Student: Which surface does this nanobody cover on its target, a Roadblock/LAMTOR2 domain-containing protein from Methanobacteriaceae?

The target sequence is: MDKKEINIYLKQLVEGTQSNINGILIIQKNGQIINSVLPDQIDAQKISLFGTILVGSGERACDELNKGKLKQVMVGGDFGKIIFISNGDDEFLGALVPFETNYDDVLIELEIIAALINTLN

The starting nanobody is: QVQLVESGGALVQPGGSLRLSCAASGFTGNIKVARWYRQAPGKEREWVAGMSRLFDVTSYEDSVKGRFTISRDDARNTVYLQMNSLKPEDTAVYYCNVVYEGEYWGQGTQVTVSS

Modelled complex:
Amino acid sequence: MDKKEINIYLKQLVEGTQSNINGILIIQKNGQIINSVLPDQIDAQKISLFGTILVGSGERACDELNKGKLKQVMVGGDFGKIIFISNGDDEFLGALVPFETNYDDVLIELEIIAALINTLN
Amino acid sequence: QVQLVESGGALVQPGGSLRLSCAASGFTGNIKVARWYRQAPGKEREWVAGMSRLFDVTSYEDSVKGRFTISRDDARNTVYLQMNSLKPEDTAVYYCNVVYEGEYWGQGTQVTVSS
Repeated sequence: MDKKEINIYLKQLVEGTQSNINGILIIQKNGQIINSVLPDQIDAQKISLFGTILVGSGERACDELNKGKLKQVMVGGDFGKIIFISNGDDEFLGALVPFETNYDDVLIELEIIAALINTLN
Repeated sequence: QVQLVESGGALVQPGGSLRLSCAASGFTGNIKVARWYRQAPGKEREWVAGMSRLFDVTSYEDSVKGRFTISRDDARNTVYLQMNSLKPEDTAVYYCNVVYEGEYWGQGTQVTVSS
């Protein structure tokens, strides 16, 4: 599978009304953005920077506190949430969602995306 | 060859219960995500329930919360939908959807709730 098929899936997910996801990113742990579908006013590079810091800190915390491998990180503000999940050793996925969005729904969607990406390579 | 076989659909009275099963074969690993959808006559297919193996979470469409329970048996690669307190509006063909190394759909099983 190539980047075109992934991008079509991500656009359908963000632009559709079923998922309530405002943005999705696929990021390598070195900070390189592989794919993103975001609102125009959102700077993908800032999300990659924050994601790398948060995921890296989460990985260290899980290791230091004997919690195993990092699965997810969530940062919640008054007006929305940012959720990251690990995808293997080299990647993580991020989602931007409204405040009211059900967290478990987003985790399920992100796992689907991760599984589909992994079958493409 | 990967195959999904749904079973358990039946005719029941309002207030009754059914357990749907979705047996997956041809997989060499565990199901990652499982979902149930339903389609009533003349309507679009709608999501009912989903679950994630990795995160060990479940989620439900509002109208079925508290009545339906999705579950899995990893040893048998089988997904279940326990449906309690059934209502006439639950009448539909129910479809299993699983994500593994790809996305797969079953052929559906008919549930009819009739007074």

Tutor: It covers a helical face where the target's hydrophobic L107, I108 and I112 lie among the acidic D104, D105 and E111, along with the neighbouring strand residues K71, Q72 and I85. The binder meets this surface with V33 and R35 in CDR1, S52, L54, F55, V57 and S59 in CDR2, and V99 in CDR3. All structures and binding changes here are computed, not measured.

Student: What happens in the first round, with F55L+V57I?

Tutor: The pair is predicted to be severely damaging. In the parent sequence, meaning the best design so far, F55 rests against target K71, Q72, I85, L107 and E111, and V57 against target D104 and I108. The variant has no reliable placement. Leucine may fill the ring's space poorly, but the bulkier isoleucine could also contribute.

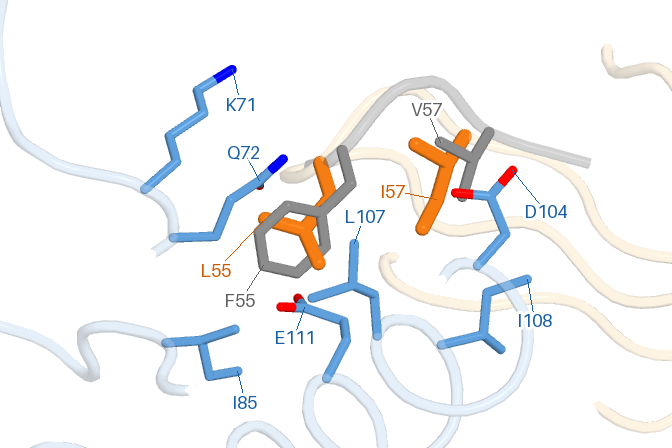
F55L+V57I is shown near target K71, I85, L107 and I108, with old side chains gray, new ones orange and target residues blue. Throughout, dashed lines are the polar contacts of just the one model drawn; some don't hold up in repeat predictions, and the text doesn't count them.

Student: How about Y100F+E103I, in CDR3?

Tutor: This is predicted to be advantageous, and it becomes the parent sequence. Binder E103 only grazes target L116, whereas I103 packs against target I112 and L116. Either ring at binder position 100 just brushes target A115. Replacing a charge beside hydrophobic residues plausibly helps, though neither mutation is tested alone.

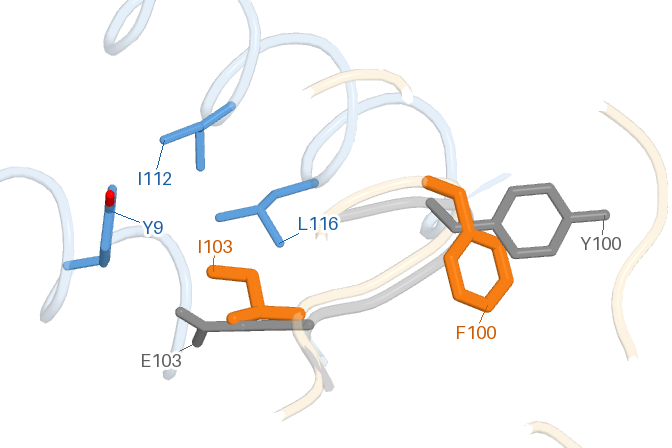
Y100F+E103I is shown with target Y9, I112 and L116.

Student: And S52A+L54G, in CDR2?

Tutor: These mutations are predicted to be advantageous too, and both are carried forward. A52 trades serine's hydrogen bond to target E111 for packing, while still touching target I108. G54 loses leucine's packing but keeps the backbone hydrogen bond to target K71, and the backbones of G54 and F55 now bond to target E111. Binder V57 gains target L107, while I103 eases away from target I112. Smaller side chains may let the loop settle closer.

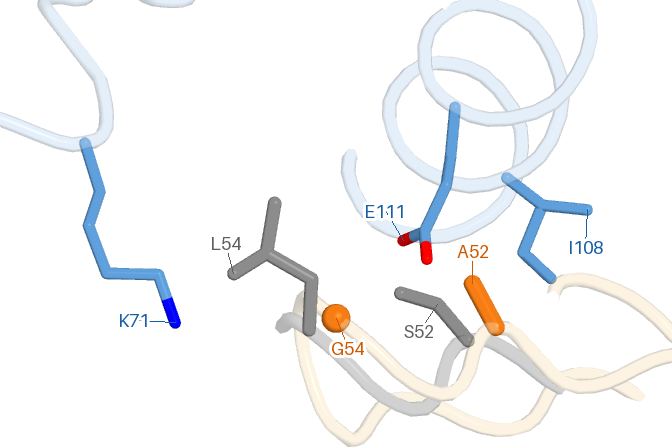
S52A+L54G appears beside target K71, I108 and E111.

Student: What does K32R+S59N do?

Tutor: It is predicted to be highly damaging. In CDR1, R32 keeps lysine's contact with target A115 and adds a salt bridge to target E111. N59 keeps serine's hydrogen bond to target D105, packs against it and also bonds to target N102. These apparent gains do not explain the loss.

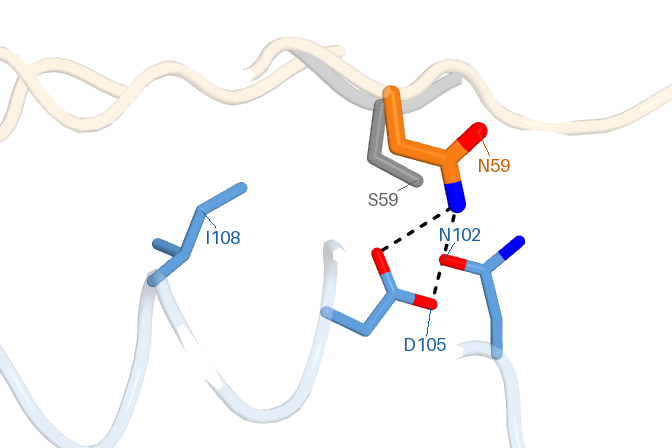
S59N is drawn with target N102, D105 and I108.

Student: What about K32N+G102I?

Tutor: That round is also predicted to be very damaging. N32 touches target A115 as lysine does, and in CDR3, I102 reaches target M1 where glycine only skims target L116. Losing a positive charge near an acidic helix, or glycine's flexibility, might matter, but the contacts give no clear cause.

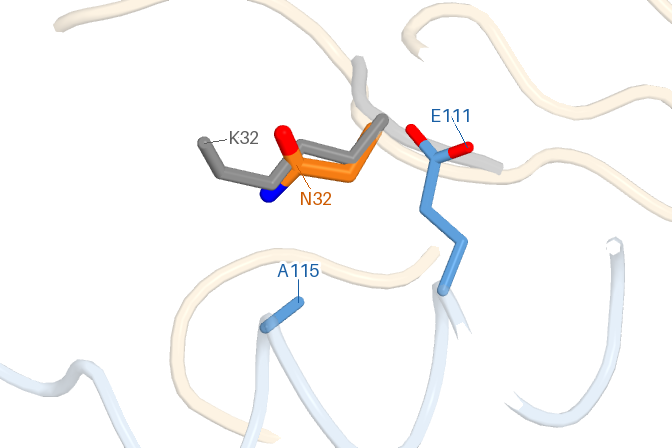
K32N is shown beside target E111 and A115.

Student: How does V57P+G102D fare?

Tutor: A severely damaging effect is predicted, with no dependable bound arrangement. In the parent sequence, V57 lies against target D104, L107 and I108, and G102 is close to target L116. Proline removes a backbone hydrogen bond donor and could distort CDR2, while aspartate brings negative charge toward an acidic target.

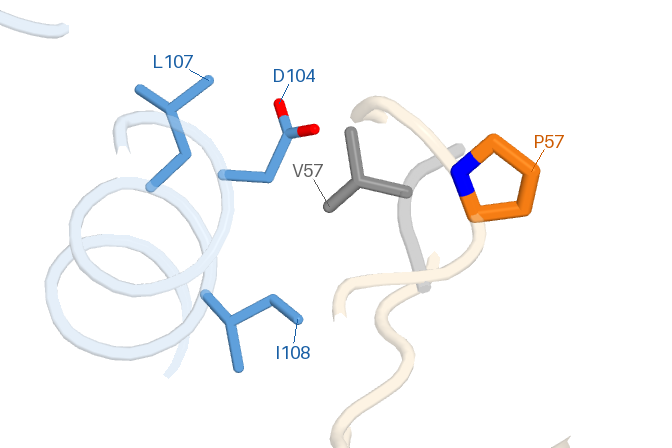
V57P appears with target D104, L107 and I108.

Student: Suppose the mutations are V33N+V57K?

Tutor: They are predicted to be strongly damaging. Binder V33 normally sits against target E111 and I112, and V57 covers target L107 and I108. The new contacts are uncertain because the variant cannot be placed with confidence, but polar or charged groups probably suit these greasy spots less well than valine.

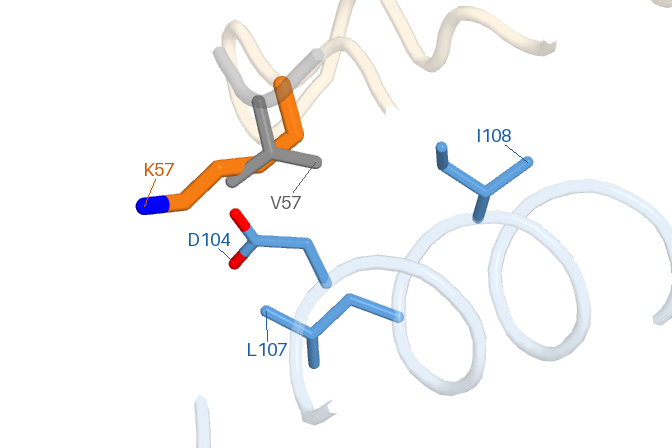
V57K is drawn near target D104, L107 and I108.

Student: What comes of S59N+F100M?

Tutor: This combination is predicted to be damaging. N59 again adds a hydrogen bond to target N102 and packing on target D105. M100 stays peripheral, brushing target T119 as well as A115. Both variants carrying S59N lose ground, which casts suspicion on asparagine without isolating it.

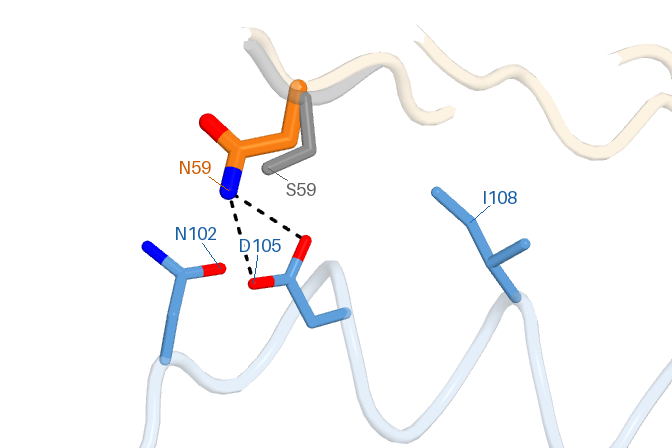
S59N appears alongside target N102, D105 and I108.

Student: And K32R+R53L?

Tutor: It too is predicted to be damaging. R32 again forms a salt bridge with target E111, but in CDR2, L53 loses arginine's faint contact with that residue, and the backbones of binder G54 and F55 stop bonding to it. The new bridge may come at the expense of the loop's hold.

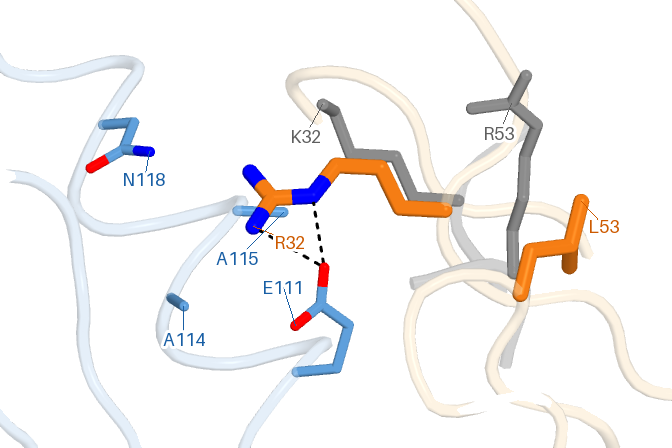
K32R+R53L is shown with target E111, A114 and A115.

Student: What follows from A52S+I103E, which restores two starting residues?

Tutor: The reversal is predicted to be highly damaging, and the binder shifts. S52 leaves alanine's place on target I108 and E111 for target Y9 and I112, hydrogen bonding to Y9. E103 meets target T119, whereas isoleucine lies against target Y9 and L116. Binder R35 loses a salt bridge to target E109, and F55 its backbone bond to target E111. The nonpolar pair may help seat the binder.

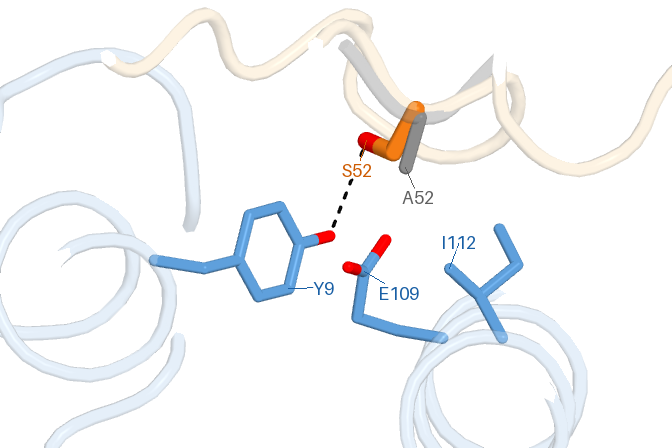
A52S is shown near target Y9, E109 and I112, with the old binder laid onto the new pose.

Student: How does G50Y+I103V turn out?

Tutor: It is predicted to be severely damaging, and no trustworthy pose emerges. G50 in CDR2 lies just within reach of target I108, so there may be no room for tyrosine. Valine also shortens the binder side chain that meets target Y9 and L116.

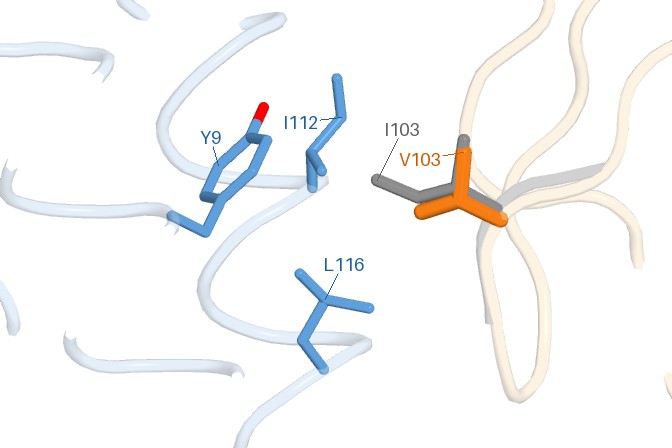
I103V appears near target Y9, I112 and L116, with the variant laid onto the earlier design's pose.

Student: What about G50A+F55L?

Tutor: The prediction is that this is damaging. A50 makes fuller contact with target I108 than glycine does. L55 retains most of phenylalanine's neighbours but loses target Q72. As in the first round, leucine may span this site less well than a flat ring, although the added methyl at binder position 50 could share the blame.

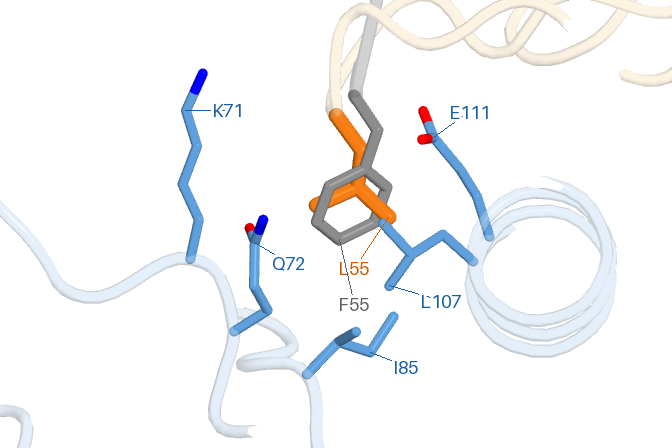
F55L is drawn among target K71, Q72, I85, L107 and E111.

Student: What is the effect of G54R+G102K?

Tutor: It is predicted to be advantageous, and both mutations join the parent sequence. R54 keeps the backbone bond to target K71, hydrogen bonds to the side chain and backbone of target S86, and replaces glycine's backbone bond to target E111 with packing and a salt bridge. K102, like glycine, only grazes target L116. The gain comes despite R35 losing its bridge to target E109 and F55 its backbone bond to target E111. Arginine's reach is an appealing explanation, but lysine's charge may also help near an acidic surface.

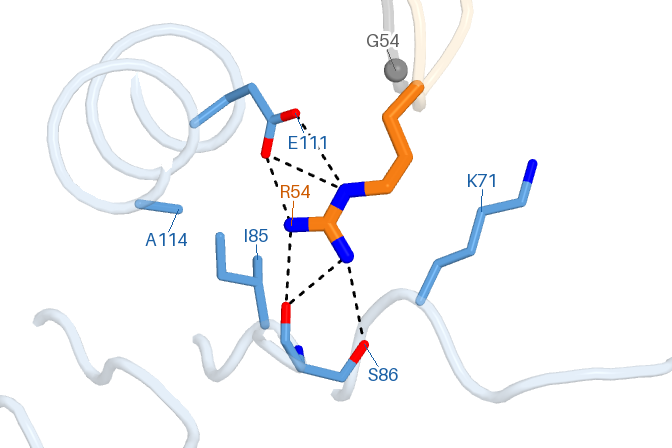
G54R is shown with target K71, I85, S86 and E111.

Student: And R54K+S59D?

Tutor: A strongly damaging result is predicted. K54 still bonds to the backbone of target S86, but loses the bond to its side chain and the salt bridge to target E111. D59 replaces serine's hydrogen bond to target D105 with a nearby like charge, which probably repels. New backbone bonds to target E111 and the return of R35's bridge to target E109 apparently cannot compensate.

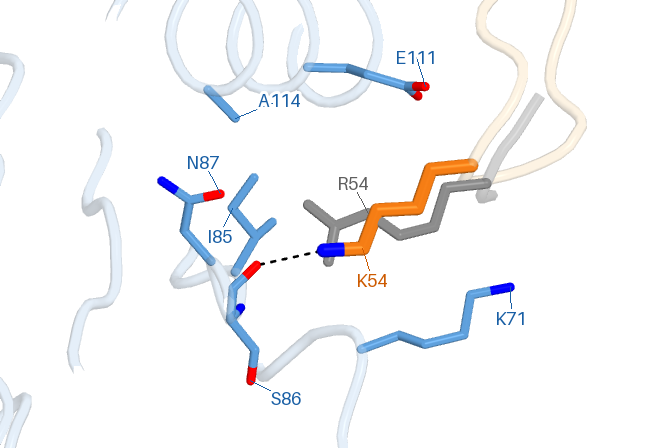
R54K appears beside target K71, S86 and E111.

Student: How does V33L+S59D compare with the parent sequence?

Tutor: It is predicted to be very damaging. L33 touches target E111 and I112 just as valine does, while D59 again puts an acid beside target D105. Binder V99 moves from target I112 to A115, R54 loses its packing on target E111, and binder E101 loses target T119. Charge repulsion fits both S59D rounds, though leucine's bulk may also disturb its neighbours.

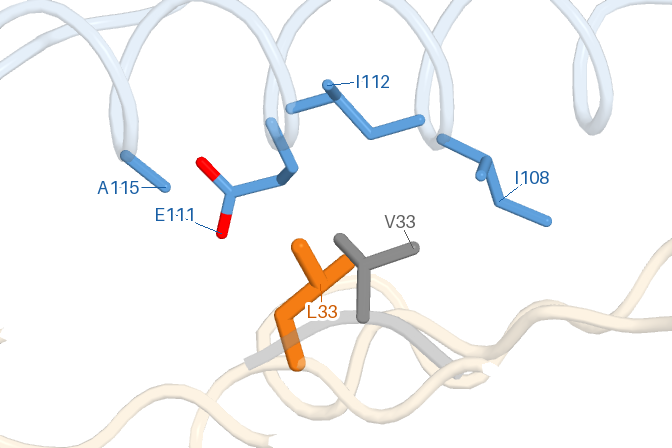
V33L is drawn with target I108, E111, I112 and A115.

Student: What happens with F55W+I103V?

Tutor: These are predicted to be highly damaging. W55 keeps phenylalanine's partners and adds a hydrogen bond to target E111, yet binder V57 loses target L107. V103 skims only target L116, where isoleucine also brushes target Y9 and I112. Crowding by the larger ring is possible, but such modest changes do not fully explain so large a drop.

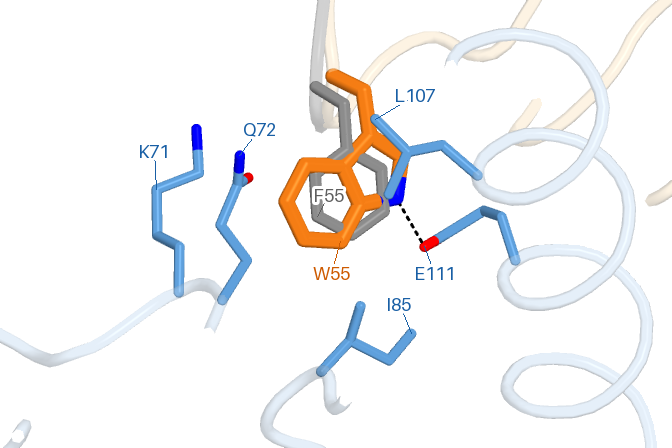
F55W is shown among target K71, Q72, I85, L107 and E111.

Student: And R35Y+S59F?

Tutor: This round is predicted to be severely damaging, leaving the binding geometry unresolved. In the parent sequence, R35 leans on target I112 and S59 bonds to target D105. Phenylalanine's side chain cannot make that bond, and tyrosine removes a positive charge, so either ring could be a poor match for the acidic helix.

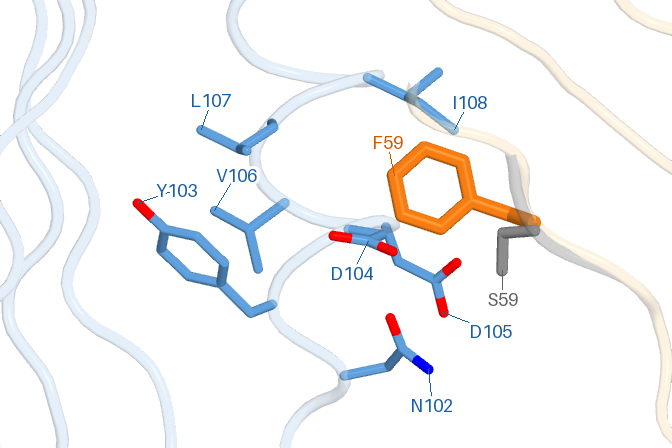
S59F appears near target N102, D104, D105 and I108.

Student: What does V33P+R54Y bring?

Tutor: It is predicted to be strongly damaging. P33 preserves valine's contacts with target E111 and I112. Y54 packs against target K71, E111 and L120, but gives up arginine's salt bridge and its bonds to target S86. CDR2 gains backbone bonds to target E111, and R35 bridges to target E109. The lost arginine interactions, or strain from proline in CDR1, may outweigh these additions.

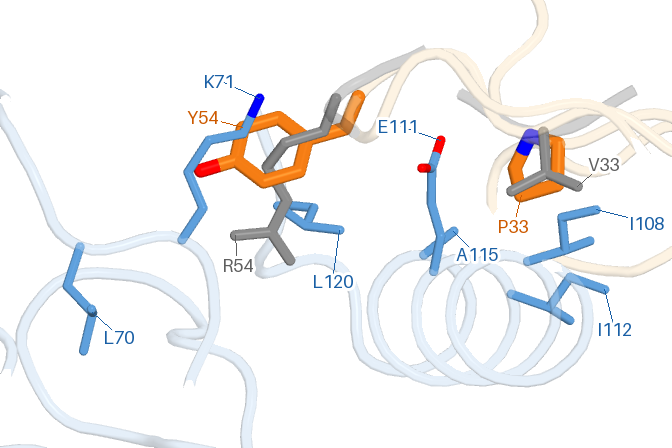
V33P+R54Y is drawn with target K71, E111, I112 and L120.

Student: How about F55G+S59Q?

Tutor: The pair is predicted to be very damaging, with no convincing placement on the target. Glycine removes the ring that spans target strand and helix residues, probably leaving a gap. Glutamine may be too long to reproduce serine's fit beside target D105.

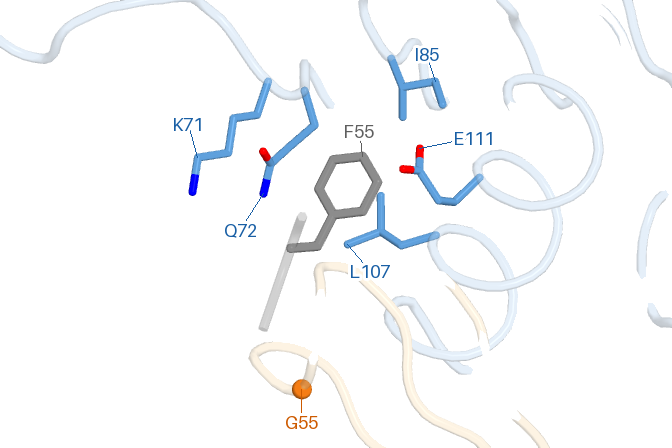
F55G is shown near target K71, Q72, I85 and L107, with the variant laid onto the earlier design's pose.

Student: Which design comes out best overall?

Tutor: It is the parent sequence established by G54R+G102K, which differs from the start by S52A+L54R+Y100F+G102K+E103I. It is predicted to bind far better than the starting nanobody, and its interface is modelled with confidence.

Its sequence is: QVQLVESGGALVQPGGSLRLSCAASGFTGNIKVARWYRQAPGKEREWVAGMARRFDVTSYEDSVKGRFTISRDDARNTVYLQMNSLKPEDTAVYYCNVVFEKIYWGQGTQVTVSS

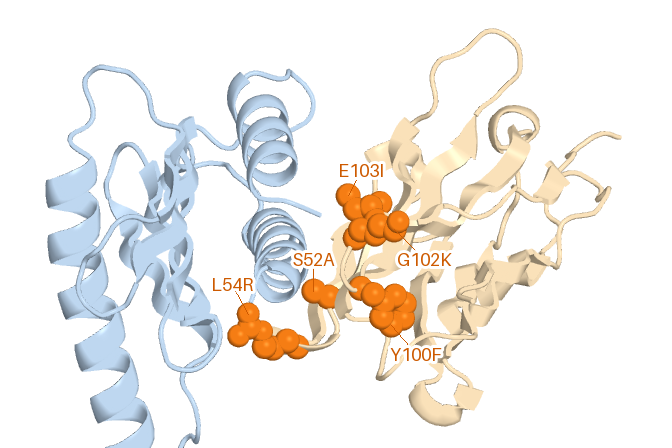
The whole final complex is shown with the target pale blue, the binder pale orange and the side chains that differ from the start as orange spheres.

Student: So what does this target want from a binder?

Tutor: The predictions favor an interface centred on CDR2. They favor a small A52 against target I108 and E111, an R54 that reaches target S86 and E111, an F55 ring between strands and helix, a compact hydrophobic V57 over target L107 and I108, and a small, neutral hydrogen bond donor, S59, beside target D105. Binder V33, R35 and V99 surround target I112, and binder E101 meets target T119. At the edge, the favored design has isoleucine at binder position 103, near target L116.

They disfavor an acid or a larger residue at binder position 59, a smaller or larger replacement for F55, proline or polar residues in place of V33 and V57, and added bulk at G50. Because the mutations come in pairs, each of these preferences is an inference. Extra hydrogen bonds or salt bridges alone are no promise of better predicted binding, since several variants gain them and still fall behind.